# Substitutions in a Nanobody Against a Hyphomicrobiales Type 11 Methyltransferase

The target was a type 11 methyltransferase from Hyphomicrobiales, of which the sequence shown may be a single domain.

Target sequence: MSLKARWHKACAETIGSKLFWRIAVDHLSIERELVPLIERHAKGRILDAGAGRLAWRELLARRSSHYLATDYVPAHPDLAFTADLQGGIPLRDASVDTIFCCSVIEHTPEPWRVLPEFRRILAPGGRVILSVPFLYYLHDAPHDYFRFTRHGIERLAEAADLDIVEINVSGGMAHAFGQAFSLVWAGLFWTRKAPWLVTLPAAAVFSMCRMLDRLDRSGLFAQTVNAVLTPKAPGTARPAMPPATAAERPA

Starting nanobody, numbered sequentially like the target: DVQLVESGGGLVQAGGSLRVSCAASGRTDSINAVGWFRQAPGKEREFVAAIIYGFDGTYYADSVKGRFTISRDSAKNTVYLQMNSLKPEDTAVYYCAAYLSTILTGLQPPSSYDYWGQGTQVTVSS

A model of the two together, with the target as the first chain:
């Protein structure tokens, strides 16, 4: 059994529980950076886009007036509907106040079609909270197509007529090496009978990585890029602004 | 409490069209989605279509997609199901149901819905 197969077995045996997130060592780093973004920006009618098994539902729903979850596949009975985020989301223009999309667009063959569709359904002043992989191991093969730098996200946002409100990264150099080690360790030693053989070393590795990566501000080894996007407004421009945003989004 | 009354059912030939209506009364402000279901004799109640109020979203079962259209008139508190290109297998009692949760999940299971209408018969002759 390959390391990949052993890892998938460990994940499958823990999926849907808090234990899954302890063997998925990278999750705590992502949560530390993404939770504050949710707390600052998520409100109103919230779409959990690519929700999968609804890992973020509790936090998002607490901040919502209405919560709706979708994915390309029927991964969970509590999904409202299935949709291809690359086009044809069955929601009206300007009907969503917050779109949350975490670890999704790297699995789409044409991610440049996703943000324009988000722009279409997003209300004026609305926000997209987006998280994408940069230095991240291969997952969900063969449907794992992209890794994104912050500059790639900036280009996608510009092409979709979206401004970046804020952008940060999760993880760092120590975390990149620590994640690789923890994945191999889990693949070698995971068992339902003694989950602590994996969860305790993973917690120790995370603690060490968090400490060491406090000193790494480079972004060179970030695991994910996290961004908050909003529709470009014509602004209160001092010259009369042309409708450049409409002309700049022909596709 | 919410009351739902379906109307517009009847007999129609295959290939024909029919529009059924679901009129809501009572505390209609609490409705966040309306679903249409159908039940053929000897079968379980199955999902047909739903309309989501806050997002103005629509969702259809695969068996009716492209043939049926769900819509609403908020001024009349009425949801419509326009059924085109009807087939004999569409013969059933059609029910509307109101969904009151702001957590808009699980729109296909009948058990997720809080209030139900009495149903209207749709019969498609071959």
């Amino acid at each position: 059994m390959s390391l990949k197969a052993r890892w998938h077995k460990a994940c499958a045996e823990t999926i849907g529980s808090k234990l899954f997130w302890r063997i998925a060592v990278d999750h705590l780093s992502i949560e530390r950076e993404l939770v504050p973004l949710i707390e600052r920006h998520a409100k109103g009618r919230i779409l959990d886009a690519g929700a999968g098994r609804l890992a973020w539902r509790e936090l998002l729903a607490r901040r919502s007036s209405h919560y709706l979850a979708t994915d390309y596949v029927p991964a969970h009975p509590d999904l409202a509907f299935t949709a291809d985020l690359q086009g044809g989301i069955p929601l009206r223009d300007a009907s969503v106040d917050t779109i949350f999309c975490c670890s999704v667009i790297e699995h789409t063959p044409e991610p440049w079609r996703v943000l324009p569709e988000f722009r279409r359904i997003l209300a004026p002043g609305g926000r997209v909270i987006l998280s994408v992989p940069f230095l991240y191991y291969l997952h969900d093969a063969p449907h794992d197509y992209f890794r994104f730098t912050r500059h790639g996200i900036e280009r996608l946002a510009e092409a979709a007529d979206l401004d970046i409100v804020e952008i940060n990264v999760s993880g760092g150099m120590a975390h990149a090496f620590g994640q690789a080690f923890s994945l191999v360790w889990a693949g070698l030693f995971w068992t339902r009978k003694a989950p602590w053989l994996v969860t305790l070393p993973a917690a120790a590795v995370f603690s060490m990585c968090r400490m060491l990566d406090r000193l790494d501000r480079s972004g060179l080894f970030a695991q994910t890029v996290n961004a908050v996007l909003t529709p470009k407004a014509p602004g209160t421009a001092r010259p009369a602004m042309p409708p450049a945003t409409a002309a700049e989004r022909p596709a | 409490d919410v009351q739902l009354v379906e109307s517009g059912g009847g007999l129609v030939q295959a290939g024909g069209s029919l529009r059924v209506s679901c009129a809501a009364s009572g505390r209609t402000d609490s409705i966040n989605a309306v679903g249409w279901f159908r039940q053929a004799p000897g079968k379980e109640r199955e999902f047909v279509a739903a309309i989501i109020y806050g997002f103005d979203g629509t969702y259809y079962a695969d068996s009716v997609k492209g043939r049926f259209t769900i819509s609403r008139d908020s001024a009349k508190n009425t949801v419509y199901l326009q059924m085109n290109s009807l087939k004999p297998e569409d013969t059933a009692v059609y029910y509307c149901a109101a969904y009151l949760s702001t957590i808009l999940t699980g729109l296909q299971p009948p058990s997720s819905y809080d209030y139900w209408g009495q149903g209207t018969q749709v019969t498609v002759s071959s």

Every structure and every effect on binding described here was computed, read from a structure prediction model's scoring of the interface, and none was measured.

## 1. Trial 1: F55Y

What happened to predicted binding with the F55Y substitution was that it went down, and by a large margin. F55 sat in CDR2 of the nanobody, where its ring packed among target residues R45, I46, H66, L68, L91 and V96, while its backbone hydrogen-bonded to target S95. The model did not place the tyrosine variant with any confidence, so its contacts could not be compared. Tyrosine keeps the aromatic ring but adds a polar hydroxyl, which may have suited these largely nonpolar surroundings poorly. F55 was retained.

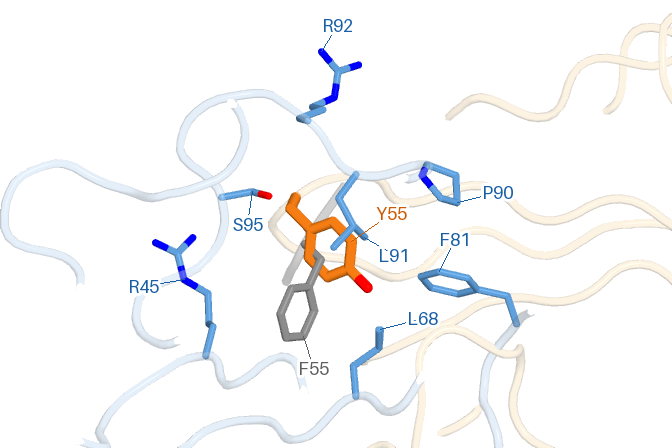
Close-up of F55Y laid onto the earlier design's pose, with the old side chain in gray, the new one in orange and target residues R45, L68, F81, P90, L91, R92 and S95 in blue. In every panel, a dashed line is a polar contact in that particular model; a bond that most other predictions lack is treated as absent in the text.

## 2. Trial 2: P109R

Benchmarked against the running best, the P109R variant ranked higher for predicted binding. P109 lay in CDR3 and had made no steady contact with the target. In its place, R109 packed against target P77, hydrogen-bonded to that residue's backbone, and formed a salt bridge with target D78. Some modelled contacts disappeared elsewhere, including the packing of I52 on L68 and of L104 on H66, and the backbone hydrogen bond from G54 to R45. A plausible reason for the net gain is charge: arginine is positive and D78 is negative. The substitution was carried forward, and R109 became part of the running best.

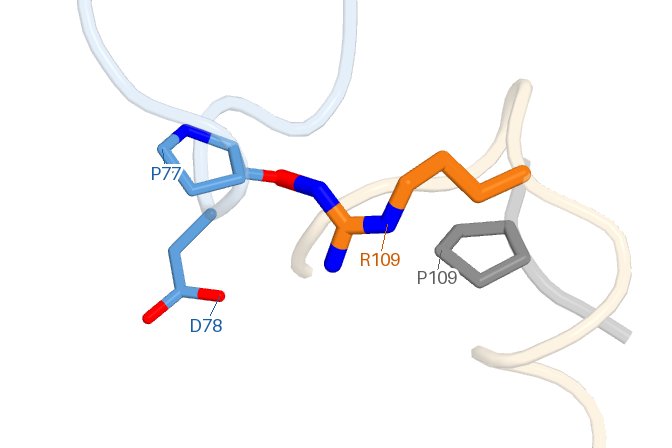
Close-up of P109R with target residues P77 and D78.

## 3. Trial 3: N32I

The N32I substitution was examined next, and the predicted call was that it reduced binding. N32, in CDR1, had hydrogen-bonded to target H66. The isoleucine still rested against H66, but a hydrocarbon side chain cannot form a hydrogen bond. The loss of that polar contact, with only nonpolar packing in exchange, probably accounts for the result. The running best kept N32.

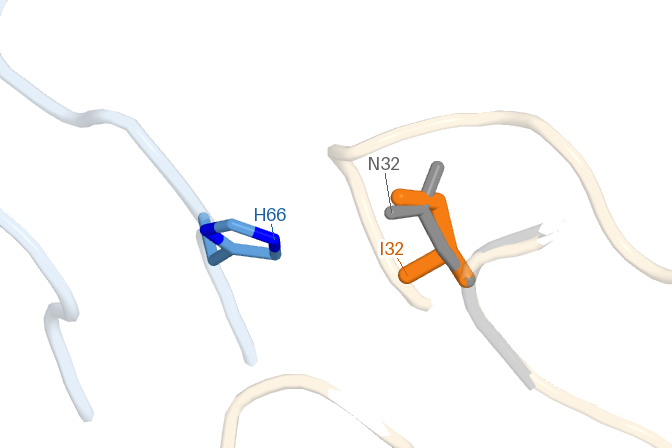
Close-up of N32I with target residue H66.

## 4. Trial 4: G106N

Against the running best, G106N likely tied on binding, according to the prediction. G106 was a CDR3 glycine whose backbone paired with the backbone of target L79. With asparagine there, that pairing gave way to contacts with target D78: the new side chain packed on it and hydrogen-bonded both to its side chain and to its backbone. G54 also regained its backbone hydrogen bond to R45. On the other side of the ledger, R109 lost its salt bridge with D78, and I103 no longer packed on Y67. The gains and losses may simply have offset one another. Without a predicted advantage, the substitution was not adopted, and G106 stayed.

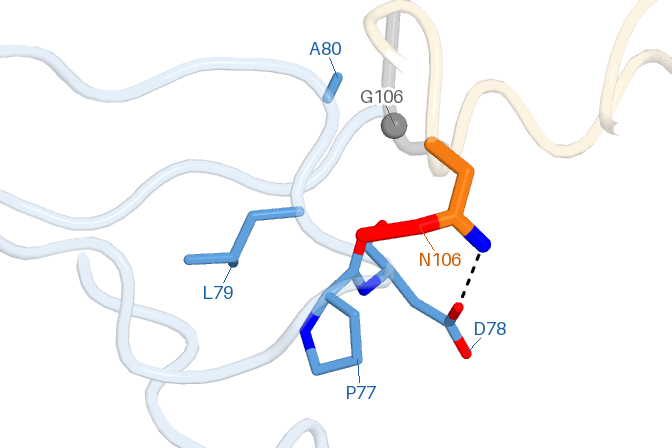
Close-up of G106N with target residues P77, D78, L79 and A80.

## 5. Trial 5: I52L

What happened to predicted binding with I52L was that it stayed about where it was. I52, in CDR2, had packed on target F81, whereas the leucine packed on target L68. Isoleucine and leucine are nonpolar isomers of the same size, so exchanging one hydrophobic neighbour for another may have cost little. The running best was unchanged, with I52 in place.

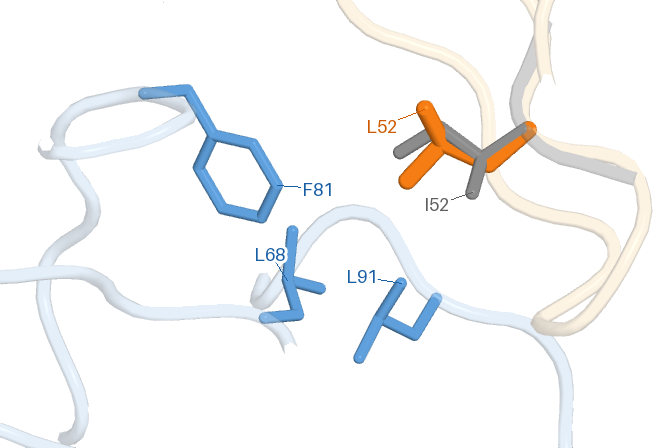
Close-up of I52L with target residues L68, F81 and L91.

## 6. Trial 6: T102S

Benchmarked against the running best, the T102S variant ranked about equally for predicted binding. T102, in CDR3, packed on target H66 and paired backbone to backbone with target Y67. Serine preserved both contacts, and I52 additionally packed on L68. Serine differs from threonine only in lacking a methyl group, and that group appears to have mattered little here. T102 remained in the running best.

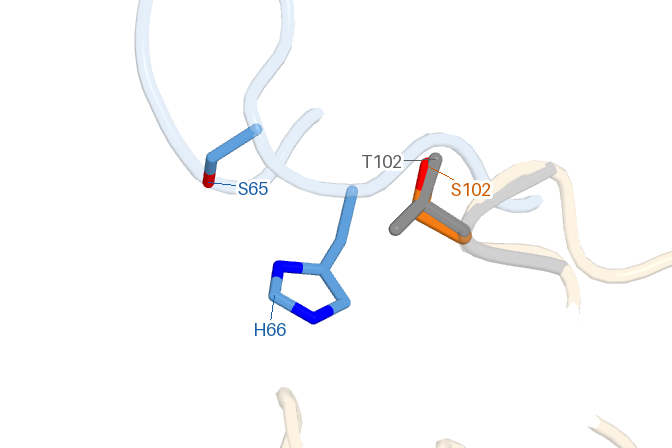
Close-up of T102S with target residues S65 and H66.

## 7. Trial 7: F55W

A second substitution at position 55, F55W, was then examined, and the predicted call was that it reduced binding by a large margin. The modelled contacts did not obviously foretell this. The tryptophan packed on all six target residues that F55 had touched and added L47, and its backbone paired with that of R92. Only the backbone hydrogen bond to S95 was missing. One possibility is that the larger double ring was too big for a space that phenylalanine already filled, though the contact list alone does not show it. F55 was kept.

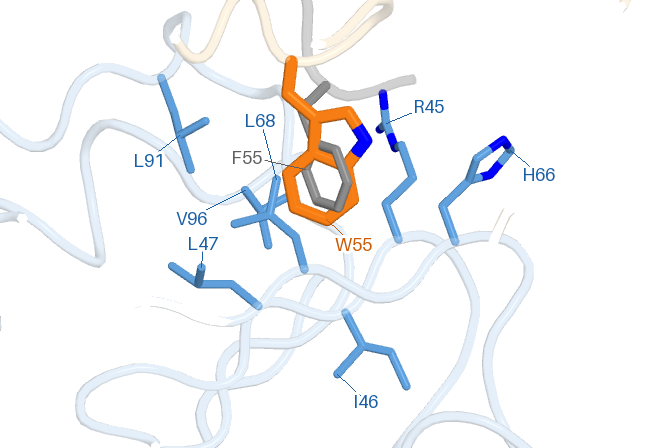
Close-up of F55W with target residues R45, I46, L47, H66, L68, L91 and V96.

## 8. Trial 8: L107S

Against the running best, L107S likely lost on binding, as the model saw it. L107, in CDR3, packed on target A80 and paired with it backbone to backbone. Serine gave up both contacts, leaving a hydrogen bond from its side chain to the backbone of A80. Nearby, Y59 gained a hydrogen bond to that same backbone, and I52 exchanged F81 for L68. These additions evidently did not compensate. The small, polar serine probably offered too little nonpolar surface to replace leucine against A80. The running best retained L107.

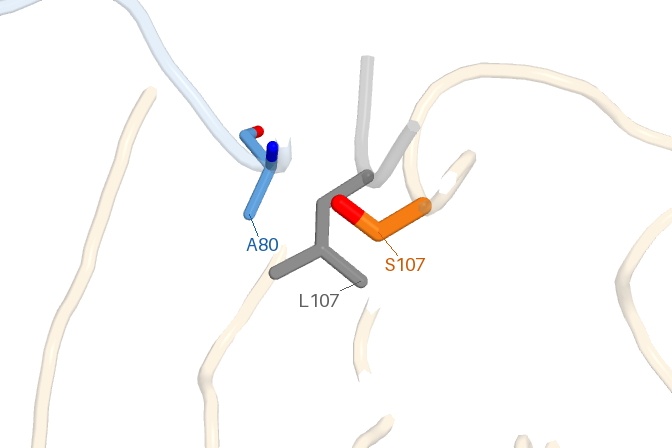
Close-up of L107S with target residue A80.

## 9. Trial 9: F55L

What happened to predicted binding with F55L was that it went down, again by a large margin. The phenylalanine still packed among R45, I46, H66, L68, L91 and V96, with its backbone bonded to S95. The model gave no trustworthy placement for the leucine variant, so the fate of those contacts is unknown. Leucine is nonpolar but has no aromatic ring, and its smaller, differently shaped side chain may have filled the site less well. F55 stayed once more.

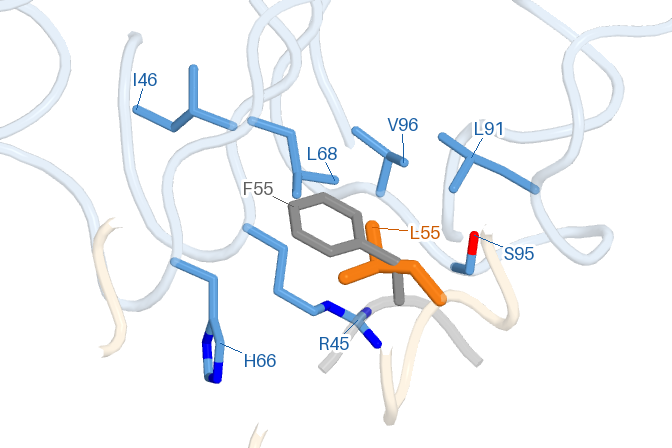
Close-up of F55L with target residues R45, I46, H66, L68, L91, S95 and V96.

## 10. Trial 10: G57R

Benchmarked against the running best, the G57R variant ranked far lower for predicted binding. G57, in CDR2, made only slight contact with target P90 and L91. No reliable pose emerged for the arginine variant, so the contacts cannot explain the drop directly. A likely factor is size, since a long side chain was introduced where glycine had none, close to the target surface. G57 was retained.

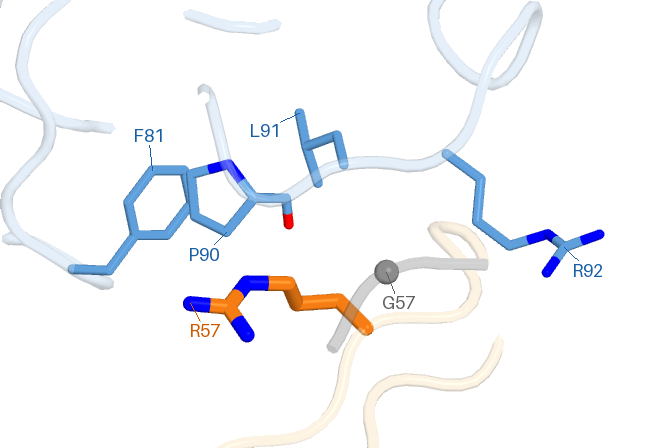
Close-up of G57R with target residues F81, P90, L91 and R92.

## 11. Trial 11: T105S

The next substitution examined was T105S, and the predicted call was that it enhanced binding. T105, in CDR3, packed on target D78, and so did the serine that replaced it. The only other recorded change was that I52 packed on L68 as well. Such small differences do not clearly explain the improvement. The substitution was carried forward, so the running best now held S105 and R109.

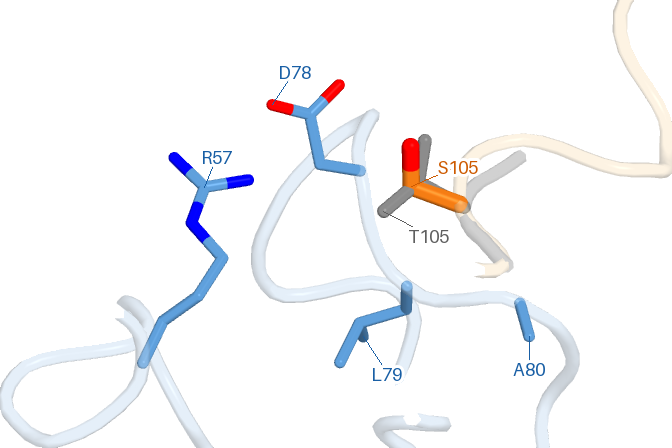
Close-up of T105S with target residues R57, D78, L79 and A80.

## 12. Trial 12: R109L

Against the running best, R109L likely lost on binding in the model's estimate. R109, introduced in trial 2, packed on target P77, hydrogen-bonded to its backbone and held a salt bridge with target D78. Leucine kept no more than a faint contact with P77. Being uncharged, it could not pair with D78, which probably accounts for much of the loss. R109 remained.

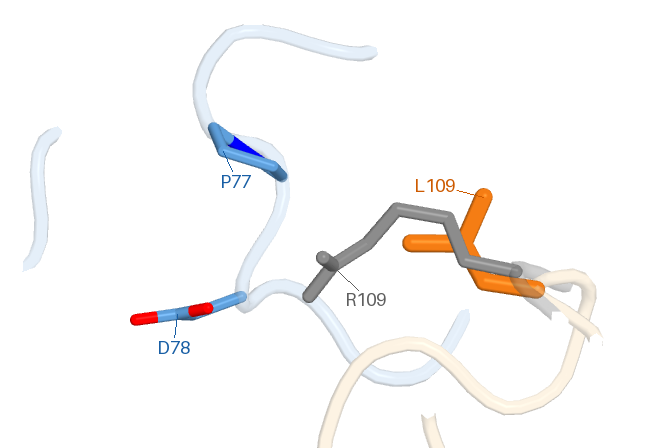
Close-up of R109L with target residues P77 and D78.

## 13. Trial 13: L104Y

What happened to predicted binding with L104Y was that it went up. L104, in CDR3, packed on target L68 and paired backbone to backbone with target Y67. Tyrosine kept both contacts and added packing on target H66 and a hydrogen bond to it. S105 also gained a hydrogen bond to D78, while N32 lost its own to H66. Tyrosine combines an aromatic ring with a polar hydroxyl, which plausibly suits a site offering both L68 and H66. The substitution was carried forward, joining S105 and R109 in the running best.

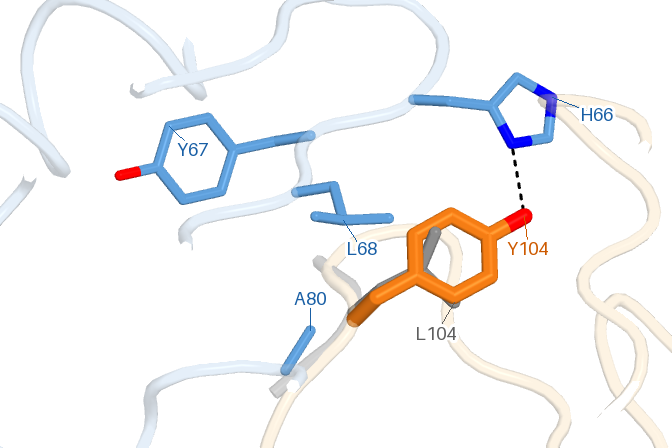
Close-up of L104Y with target residues H66, Y67, L68 and A80.

## 14. Trial 14: Y104W

Benchmarked against the running best, the Y104W variant ranked far lower for predicted binding. Tryptophan still packed on target H66 and L68 and kept the backbone pairing with Y67, but the hydrogen bond to H66 was gone. Two further contacts vanished: the backbone pairing of F55 with R92 and the hydrogen bond from S105 to D78. Tryptophan is bulkier than tyrosine and lacks its hydroxyl, and either difference could have contributed. Y104 was kept.

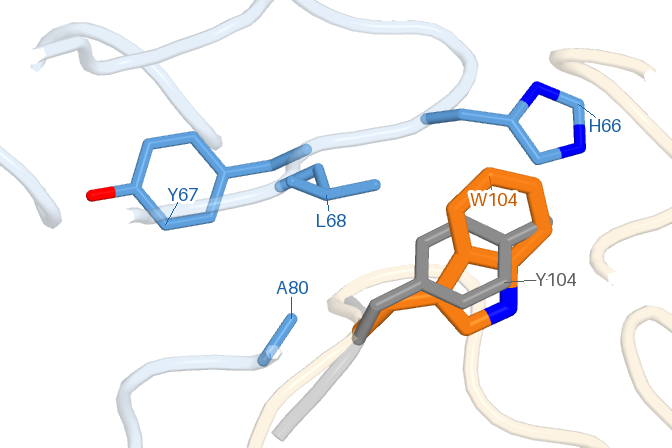
Close-up of Y104W with target residues H66, Y67, L68 and A80.

## The Final Design

The overall best was therefore the design reached in trial 13, carrying P109R, T105S and L104Y. It was predicted to bind far better than the starting nanobody.

Final nanobody: DVQLVESGGGLVQAGGSLRVSCAASGRTDSINAVGWFRQAPGKEREFVAAIIYGFDGTYYADSVKGRFTISRDSAKNTVYLQMNSLKPEDTAVYYCAAYLSTIYSGLQRPSSYDYWGQGTQVTVSS

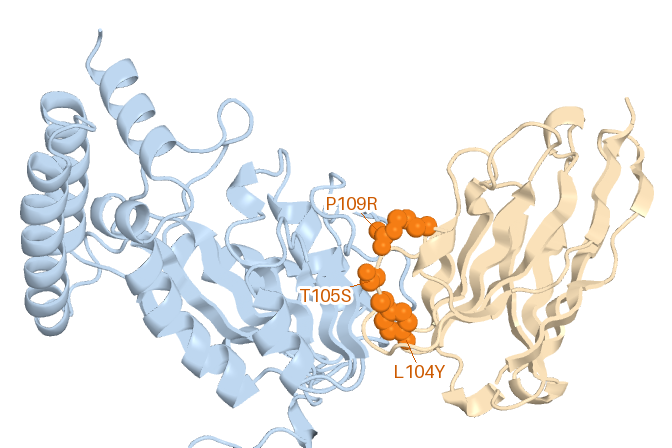
The whole final complex, with the target in pale blue, the binder in pale orange and the side chains that differ from the start as orange spheres.

## What This Target Wants from a Binder

The predictions favored a nanobody that engages this surface through CDR2 and CDR3. At position 55, they favored phenylalanine: tyrosine, tryptophan and leucine all fell far behind, which suggests a site selective for both ring and size. Position 52 tolerated either isoleucine or leucine, and glycine was strongly preferred to arginine at position 57.

In CDR3, tyrosine was favored at position 104, over leucine and especially over tryptophan, where it could reach both H66 and L68. Position 107 favored nonpolar leucine against A80. Position 109 favored arginine beside D78, with both proline and leucine ranking lower, so a positive charge there looks worthwhile. Serine was favored at 105 for reasons the contacts leave open, while 102 accepted threonine or serine and 106 accepted glycine or asparagine.

At position 32, asparagine was preferred to isoleucine, although its hydrogen bond to H66 was absent from the final model, so its role there is less certain. D56, which formed a salt bridge with target R92 in the final model, was never varied, and its importance remains untested.

What the predictions advised against was added bulk at 55, 57 or 104, and the loss of matched polar or charged partners near H66 and D78.